# Mutating a helical minibinder against a Rhizobium response regulator

The target was a response regulator from Rhizobium leguminosarum, possibly a single domain of it: MTLSTPPLEGTVVVVQDEPGVARRLELALSQAGAAVFTTRTSQETASLMRRLQPRIVVMDSGVDPVGAVAIWAEARPDWPCSVIHYVGEGVEPVLGRKVPRTEPASTVVETVGEIVLNE

The starting design was a 64-residue minibinder: MDEELEELEEQLEETLDAIFEHADEIREASGKERKEKIKELSRMVEDNQALRKLYREVKRAREQ

This is the structural model for those sequences.
Amino acid sequence: MTLSTPPLEGTVVVVQDEPGVARRLELALSQAGAAVFTTRTSQETASLMRRLQPRIVVMDSGVDPVGAVAIWAEARPDWPCSVIHYVGEGVEPVLGRKVPRTEPASTVVETVGEIVLNE
Amino acid sequence: MDEELEELEEQLEETLDAIFEHADEIREASGKERKEKIKELSRMVEDNQALRKLYREVKRAREQ
């Protein structure tokens, strides 16, 4: 009766963060059924955007709002792509959702689910 | 070729080019000028996102 499709089955997520954080995010997202790809640099992320057209990009954009826009802009216009900023206090993103870095990886998983379900 | 879709594709390309140009200006700006440019960038991104949603809706309608 509880044998249902994992909530994020079929969702492709790219995660750009430092290795430790990226590993924790990957574990949580994969446990929810997502296909997760991790990157360490914006160049790697841009390359994956063009090749994979992920539904979600989770990134530590730091204090540079321009970097996230450049990544988002790599998405094809006929395929939806949303950005989640997993960042510290004081960051004001120009697009996407913010999840404070003080929140656990499960909060990011919940946010992905909300976006996929509602958007 | 569908003229409405082609027009939307052109608008998407033009607005995206403007976004990249504006983003480059932000990297060289500081203080109050930078803050104002970031607000403008946010508006430009919202406009492009709205165009993307419209583009997807029109494209889906044409495929029926």

The site centred on the target helix running from Pro65 to Ala73, the following loop through Pro80, and a second loop from Glu92 to Gly96. From the binder's first helix, Leu16, Phe20, Ala23 and Ile26 lay along the target helix. From its second, Val45, Asn48, Gln49 and Arg52 surrounded target Trp72, while Tyr55, Arg56 and Lys59 met the loop around Asp78.

Throughout, residues numbered 63 or higher are the target's, and the others are the binder's. The parent in each trial was the best design up to that point. All structures and outcomes here were computed predictions, not experimental measurements.

## Trial 1: E21D, I26V, S42R, Y55F

The verdict on E21D, I26V, S42R and Y55F was a predicted gain in binding. Ser42 had simply rested against target Val94; the longer arginine kept that contact and hydrogen-bonded to the backbone of Pro93. Val26 still met Val66, Phe55 covered Pro77 and Asp78 as the tyrosine had, and position 21 stayed out of contact.

Elsewhere, binder Leu16 and Ile19 reached Trp72, and Phe20 picked up Val69 as Val45 lost it. The new hydrogen bond and packing plausibly helped, though no mutation was isolated. All four were carried forward.

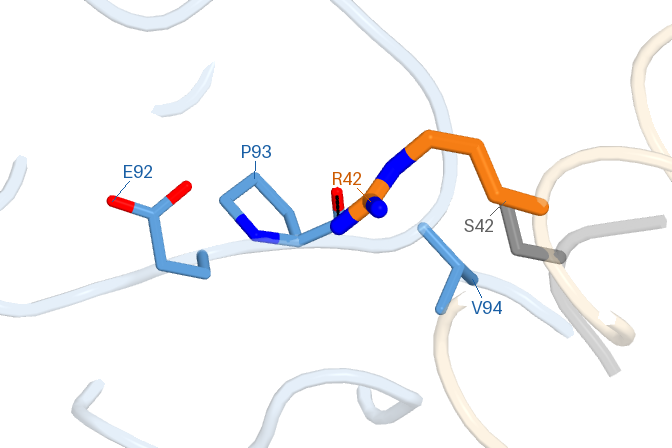
S42R beside target Glu92, Pro93 and Val94, with the old side chain gray, the new one orange and the target's residues blue. These views use one predicted model apiece and draw its polar contacts as dashes; the discussion ignores those that don't recur across predictions.

## Trial 2: R42K, R56K

With R42K and R56K, predicted affinity was far below the parent's, and the binder could not be placed reliably. The arginines had hydrogen-bonded to the target backbone at Pro93 and Pro77, respectively. Lysine keeps the charge but is shorter and lacks the flat guanidinium group, so charge alone was apparently insufficient at one or both positions.

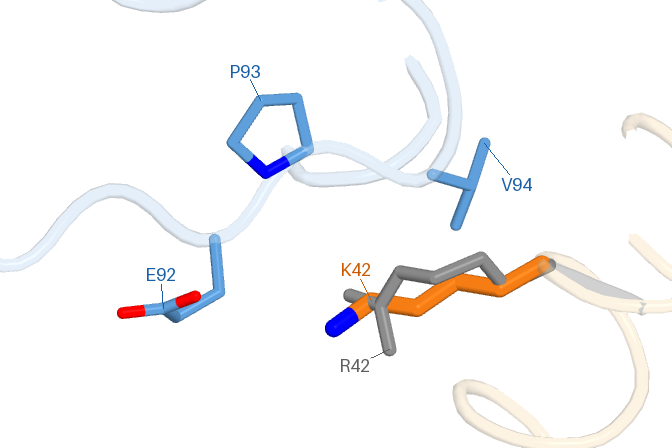
R42K laid onto the parent's pose, near target Glu92, Pro93 and Val94.

## Trial 3: E13M, R27K, Q49D

E13M, R27K and Q49D were predicted to make binding much weaker. Lys27 stayed against target Val66 but lost the arginine's salt bridge to Asp64. Asp49 only grazed Trp72, where glutamine had packed, and binder Ile38 left Pro65. Position 13 had no steady contact either way. The broken salt bridge was a reasonable suspect, though the effects could not be separated.

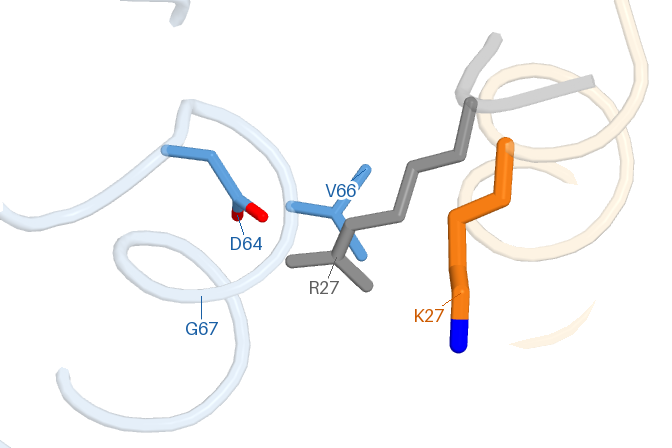
R27K with target Asp64, Val66 and Gly67.

## Trial 4: R42V, R52V, F55K, K59R

Carrying R42V, R52V, F55K and K59R, the binder was expected to attach far less firmly. No dependable pose emerged. Valine side chains cannot replace the hydrogen bonds from Arg42 and Arg52 to the target backbone at Pro93 and Ala75, and Lys55 removed the ring covering Pro77. Those losses probably mattered more than K59R, which preserved the charge that had paired with Asp78.

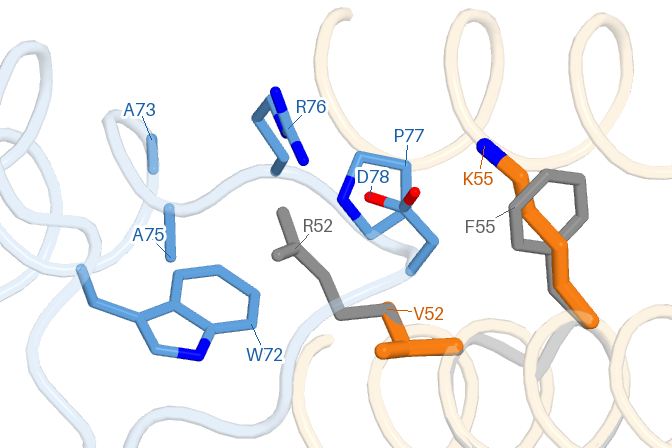
R52V and F55K laid onto the parent's pose, near target Trp72, Ala75, Pro77 and Asp78.

## Trial 5: L16F, F55W

After L16F and F55W, the complex was predicted to form much less readily, and its geometry was uncertain. In the parent, Leu16 fitted against target Trp72 and Ala73, and Phe55 against Pro77 and Asp78. Both replacements were hydrophobic but larger, suggesting that at least one spot had little room to spare.

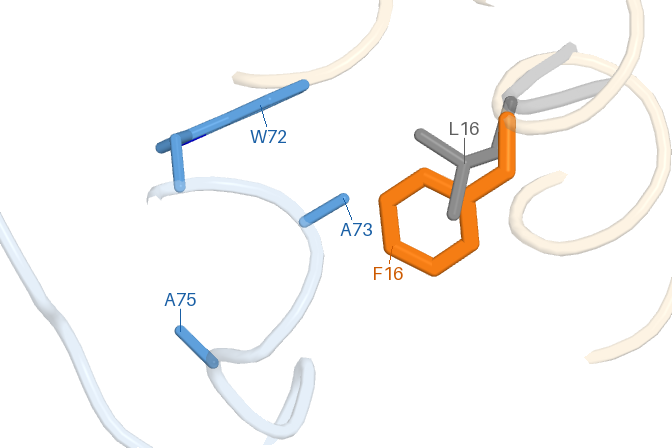
L16F laid onto the parent's pose, beside target Trp72, Ala73 and Ala75.

## Trial 6: F20K, V26L, R34K, K59L

F20K, V26L, R34K and K59L came out as a predicted loss. Phe20 had covered target Val69, Ala70 and Ala73, a nonpolar patch ill suited to a charge, and lysine merely brushed Ala73. Positions 26 and 34 fell out of contact, while Leu59 touched Asp78 without the salt bridge. Binder Arg27 also lost its bridge to Asp64 and Ile38 left Pro65, so the damage looked widely spread.

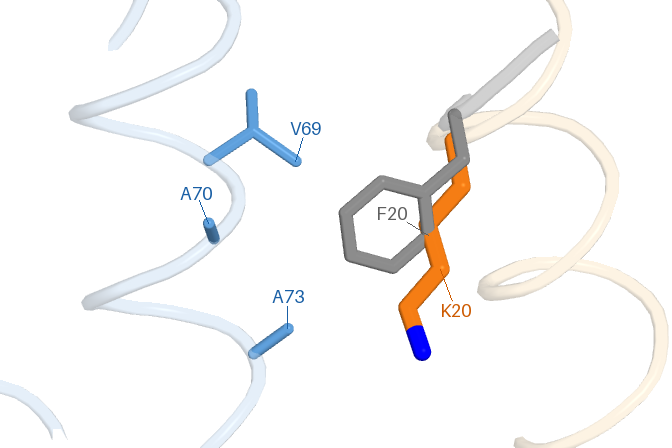
F20K with target Val69, Ala70 and Ala73.

## Trial 7: F20L, R34K, R42K, R56E

The variant with F20L, R34K, R42K and R56E had far lower computed affinity and no trustworthy pose. It gave up the ring on the target helix, Arg34's glancing touch on Pro65, and the arginines bonded to the Pro93 and Pro77 backbone. Glu56 would also have put a negative charge near target Asp78, a possible further cost.

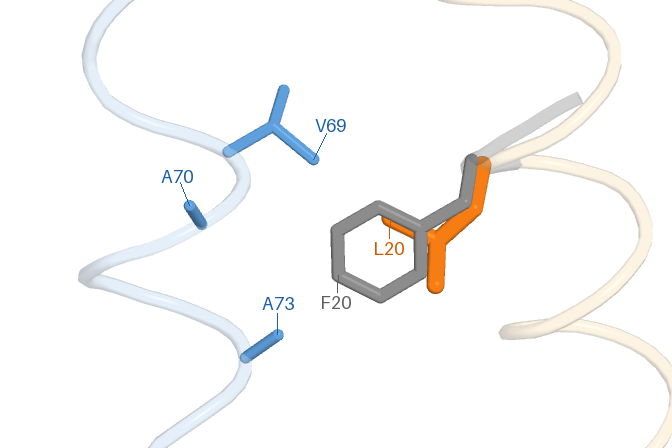
F20L laid onto the parent's pose, over target Val69, Ala70 and Ala73.

## Trial 8: R27N, R42H, F55R, K59P

By prediction, R27N, R42H, F55R and K59P weakened binding greatly, leaving the pose unresolved. The binder lost its salt-bridge partners for target Asp64 and Asp78, along with the ring on Pro77. Histidine was probably too short to reach Pro93 as arginine had, and proline may have disturbed the end of the binder's second helix.

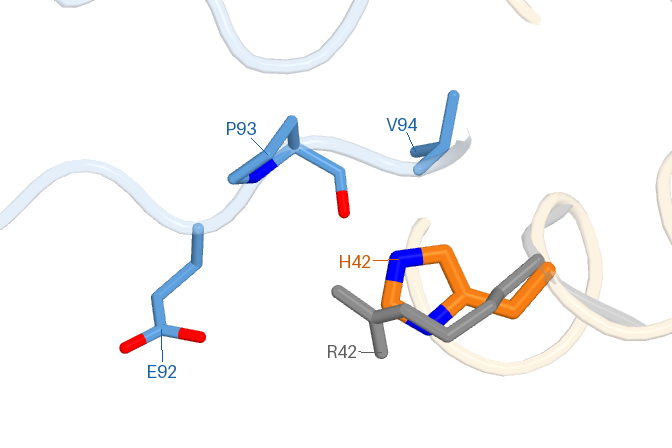
R42H laid onto the parent's pose, near target Glu92, Pro93 and Val94.

## Trial 9: L16E, A23G, R27Y, R34M

With L16E, A23G, R27Y and R34M, the modelled binder held far less firmly and found no clear placement. Glutamate brought charge to a hydrophobic contact with target Trp72 and Ala73. Glycine, a poor helix former, removed the methyl group against Val66, and tyrosine could not form the Asp64 salt bridge. Any of these seemed costlier than replacing the peripheral Arg34.

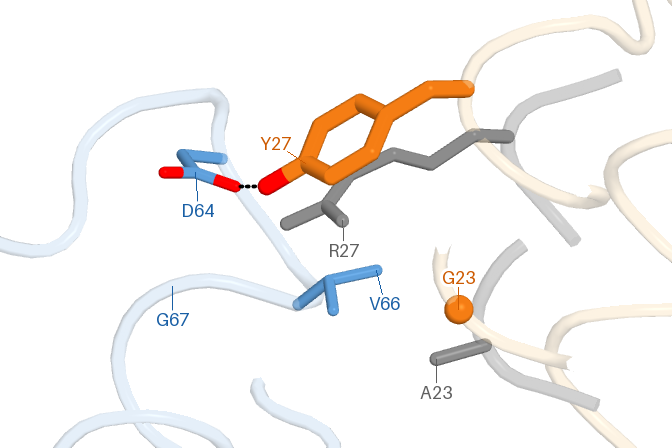
R27Y and A23G with target Asp64, Val66 and Gly67.

## Trial 10: R27N, F55L

R27N and F55L made the complex much less likely to form in the prediction, with no reliable structure. Short, neutral asparagine could not reproduce Arg27's salt bridge to target Asp64, and leucine offered Pro77 no aromatic face. Proline often stacks well on aromatic rings, so both ends of the interface may have suffered.

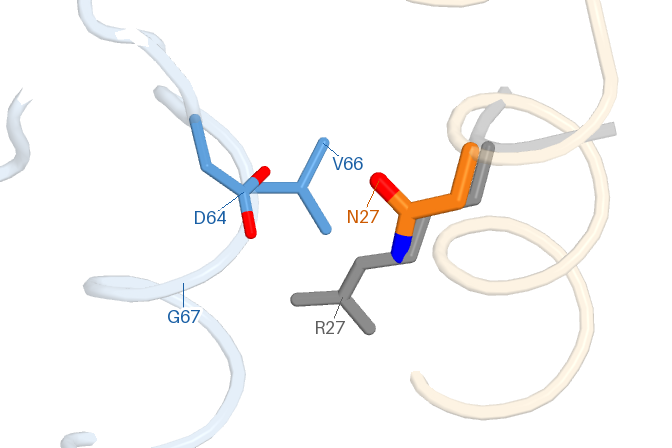
R27N with target Asp64, Val66 and Gly67.

## Trial 11: A23I, K59R

The computed verdict on A23I and K59R was roughly neutral. Ile23 reached beyond target Val66 to Val69 and Ala70, and binder Leu41 gained Val66, but Leu16 and Ile19 lost Trp72 and Phe20 lost Val69. Arg59 kept the Asp78 salt bridge while approaching the like charge of target Arg76. Gains and losses appeared to cancel, and the parent was retained.

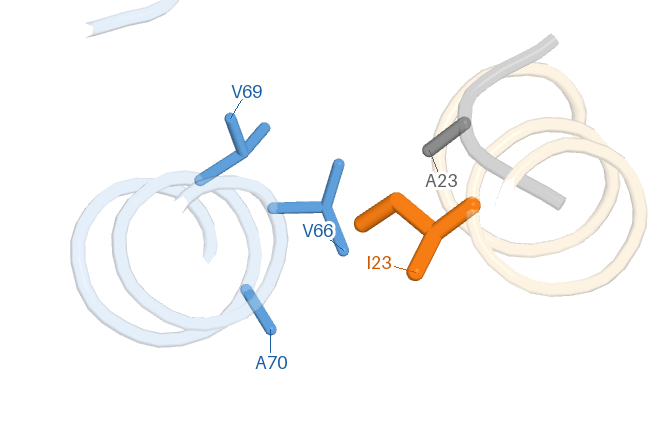
A23I with target Val66, Val69 and Ala70.

## Trial 12: D17P, D24E, Q49D

Predicted affinity rose above the parent's with D17P, D24E and Q49D. The longer Glu24 reached target Val66, and Asp49 both packed against Trp72 and hydrogen-bonded to it, presumably through the indole NH. Binder Ile19 and Ala23 gained Val69 and Val26 shifted from Val66 to Pro65, while Leu16 left Ala73 and Ile38 left Pro65. Position 17 remained out of contact, though a proline could have adjusted the helix.

Q49D had also been part of the large loss in trial 3, so it did not ensure a gain regardless of its companions. All three mutations passed into the new parent.

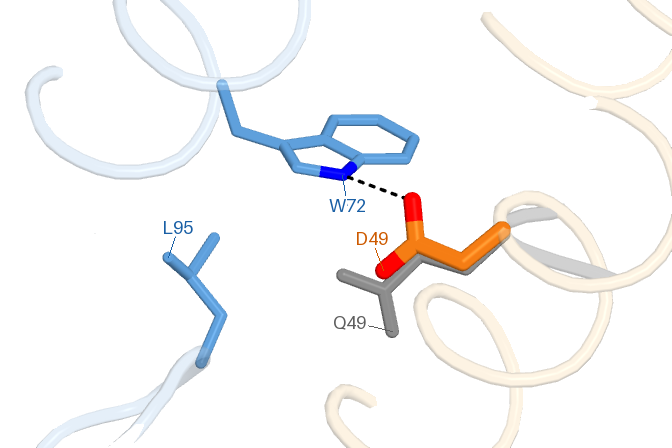
Q49D with target Trp72 and Leu95.

## Trial 13: R27G, R34I, R52Y, R56E

R27G, R34I, R52Y and R56E were predicted to weaken binding severely, and no convincing pose remained. Arg34 had been marginal, but Arg27 had paired with target Asp64, Arg52 had bonded to the backbone of Trp72 and Ala75, and Arg56 to that of Pro77. Stripping those interactions and adding an acid near Asp78 probably explained the result.

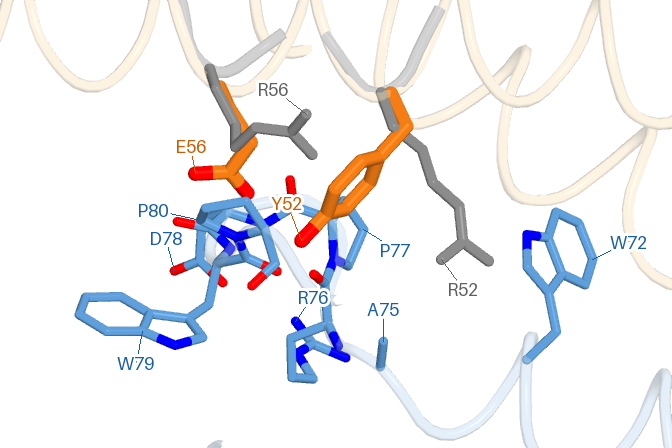
R52Y and R56E laid onto the parent's pose, beside target Trp72 and Ala75 through Pro80.

## Trial 14: E24L, F55K

Carrying E24L and F55K, the binder was expected to grip far more loosely. Leu24 lost target Val66 despite being more hydrophobic, and Lys55 lost Pro77 and Asp78, forming no salt bridge to the acid. Binder Leu12 also left Pro77, and Arg42 lost Leu95 and a backbone hydrogen bond to Gly96, suggesting that the disturbance spread across the interface.

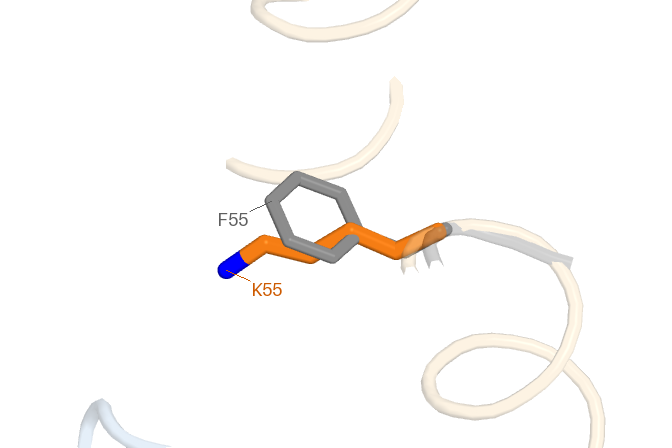
F55K with the parent laid onto the new pose, and no target residue close enough to draw.

## Trial 15: E9L, L54K

After E9L and L54K, the complex was predicted to form more readily. Glu9 had made no lasting contact, whereas Leu9 joined binder Leu12 and Phe55 around the nonpolar ring of target Pro77. Position 54 stayed off the interface, where lysine may have suited the solvent. The added packing was the more direct explanation, although neither mutation was tested alone. Both were carried forward.

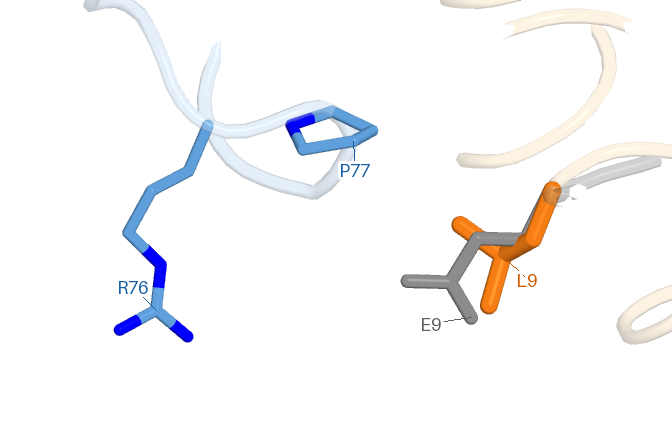
E9L with target Arg76 and Pro77.

## Trial 16: F20S, N48F

F20S and N48F registered a large predicted loss. Small, polar serine gave up the contacts with target Val69, Ala70 and Ala73, while Phe48 touched Trp72 as asparagine already had. Binder Leu16 slipped from Trp72 to Ala73, Ile19 lost Val69 and Trp72, and Val26 regained Val66. The missing ring may have unseated the first helix, or the new one may have crowded Trp72.

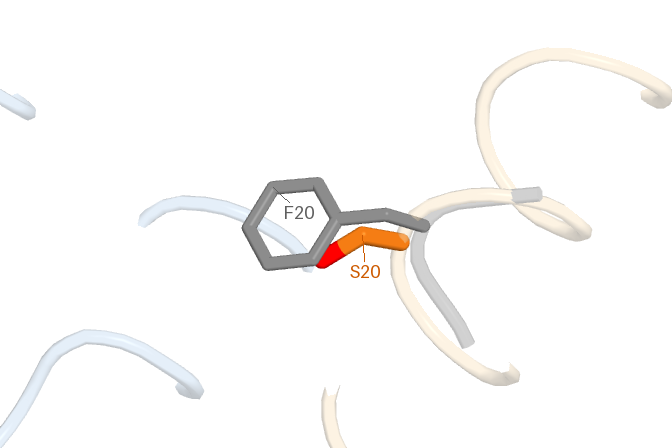
F20S with the parent laid onto the new pose, and no target residue near enough to show.

## Trial 17: E24Q, R34A

The E24Q and R34A variant had much lower predicted affinity than the parent. Gln24 only skimmed target Val66, and Ala34 lost faint contacts with Val63 and Pro65. Binder Ile38 left Glu92 and Arg42 lost Leu95 and its Gly96 hydrogen bond, although Arg52 gained one to Ala75. The light contacts at the mutated positions did not readily explain so large a drop.

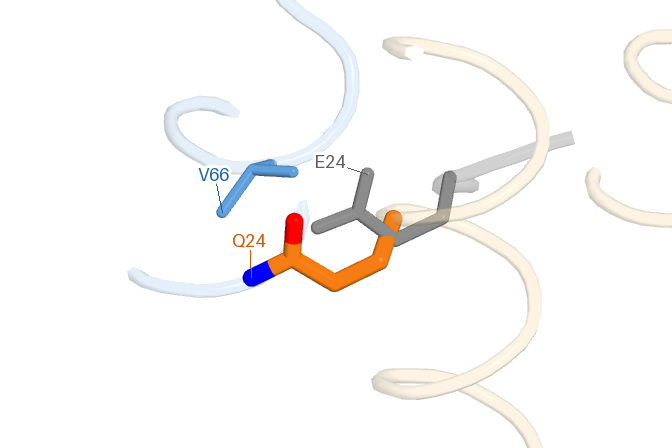
E24Q with target Val66.

## Trial 18: F20H, R56D

On the prediction, F20H and R56D made binding far weaker, with no settled pose. Histidine kept a ring but was probably too polar for target Val69, Ala70 and Ala73. Aspartate lacked the length with which Arg56 had lain along Asp78, Trp79 and Pro80, and may have been repelled by Asp78.

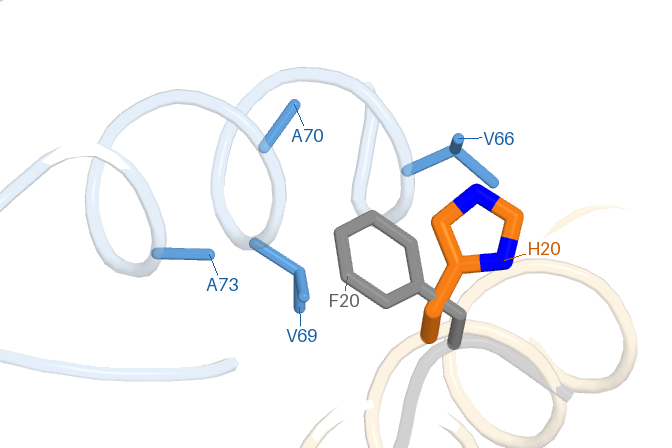
F20H laid onto the parent's pose, near target Val66, Val69, Ala70 and Ala73.

## Trial 19: F20W, A23E, V26W, R42I

With F20W, A23E, V26W and R42I, the binder was predicted to attach much less firmly and could not be positioned with confidence. Two bulky tryptophans and a carboxylate probably fitted poorly where Phe20, Ala23 and Val26 had met the target helix's nonpolar face. Isoleucine also removed Arg42's hydrogen bonds to the Pro93 and Gly96 backbone.

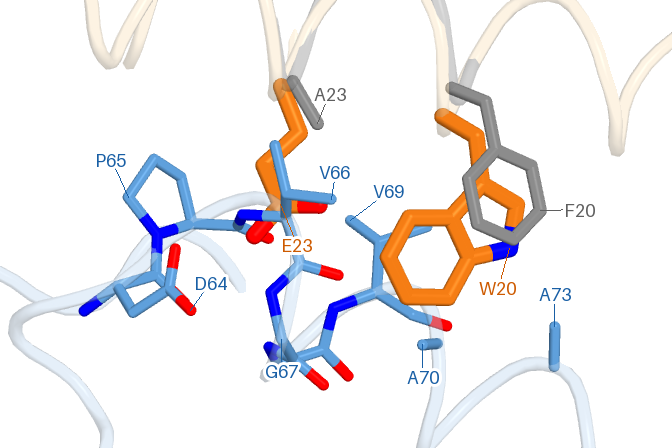
F20W and A23E laid onto the parent's pose, along target Asp64 through Ala70 and Ala73.

## The final design and what the target wants

The best design came from trial 15 and was predicted to bind far better than the start, with a confidently modelled interface. It carried E9L, D17P, E21D, D24E, I26V, S42R, Q49D, L54K and Y55F.

Its sequence was: MDEELEELLEQLEETLPAIFDHAEEVREASGKERKEKIKELRRMVEDNDALRKKFREVKRAREQ

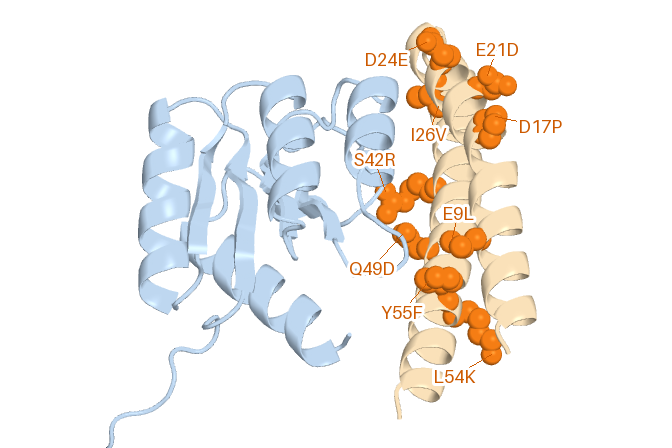
The final complex, with the target pale blue, the binder pale orange and side chains that differ from the start as orange spheres.

The predictions favored a closely fitted hydrophobic centre. On the binder, that meant Phe20 over target Val69, Ala70 and Ala73, modest aliphatic residues at 23 and 26, and Leu16, Ile19 and Val45 around Trp72, with Asp49 as a hydrogen-bond partner. Target Pro77 was best covered by Leu9, Leu12 and Phe55.

Around that centre, they favored long, basic side chains: Arg27 for target Asp64, lysine or arginine at 59 for Asp78, Arg42 and Arg52 for backbone hydrogen bonds, and Arg56 along Asp78 to Pro80. Glu24 and Arg34 also seemed worth keeping, for less clear reasons.

Because mutations always came in groups, these preferences remain inferences. The predictions argued against shortening the interface arginines, even to lysine, putting acids at 56, placing polar or charged residues at 16, 20 or 55, and adding aromatic bulk where the packing already fitted.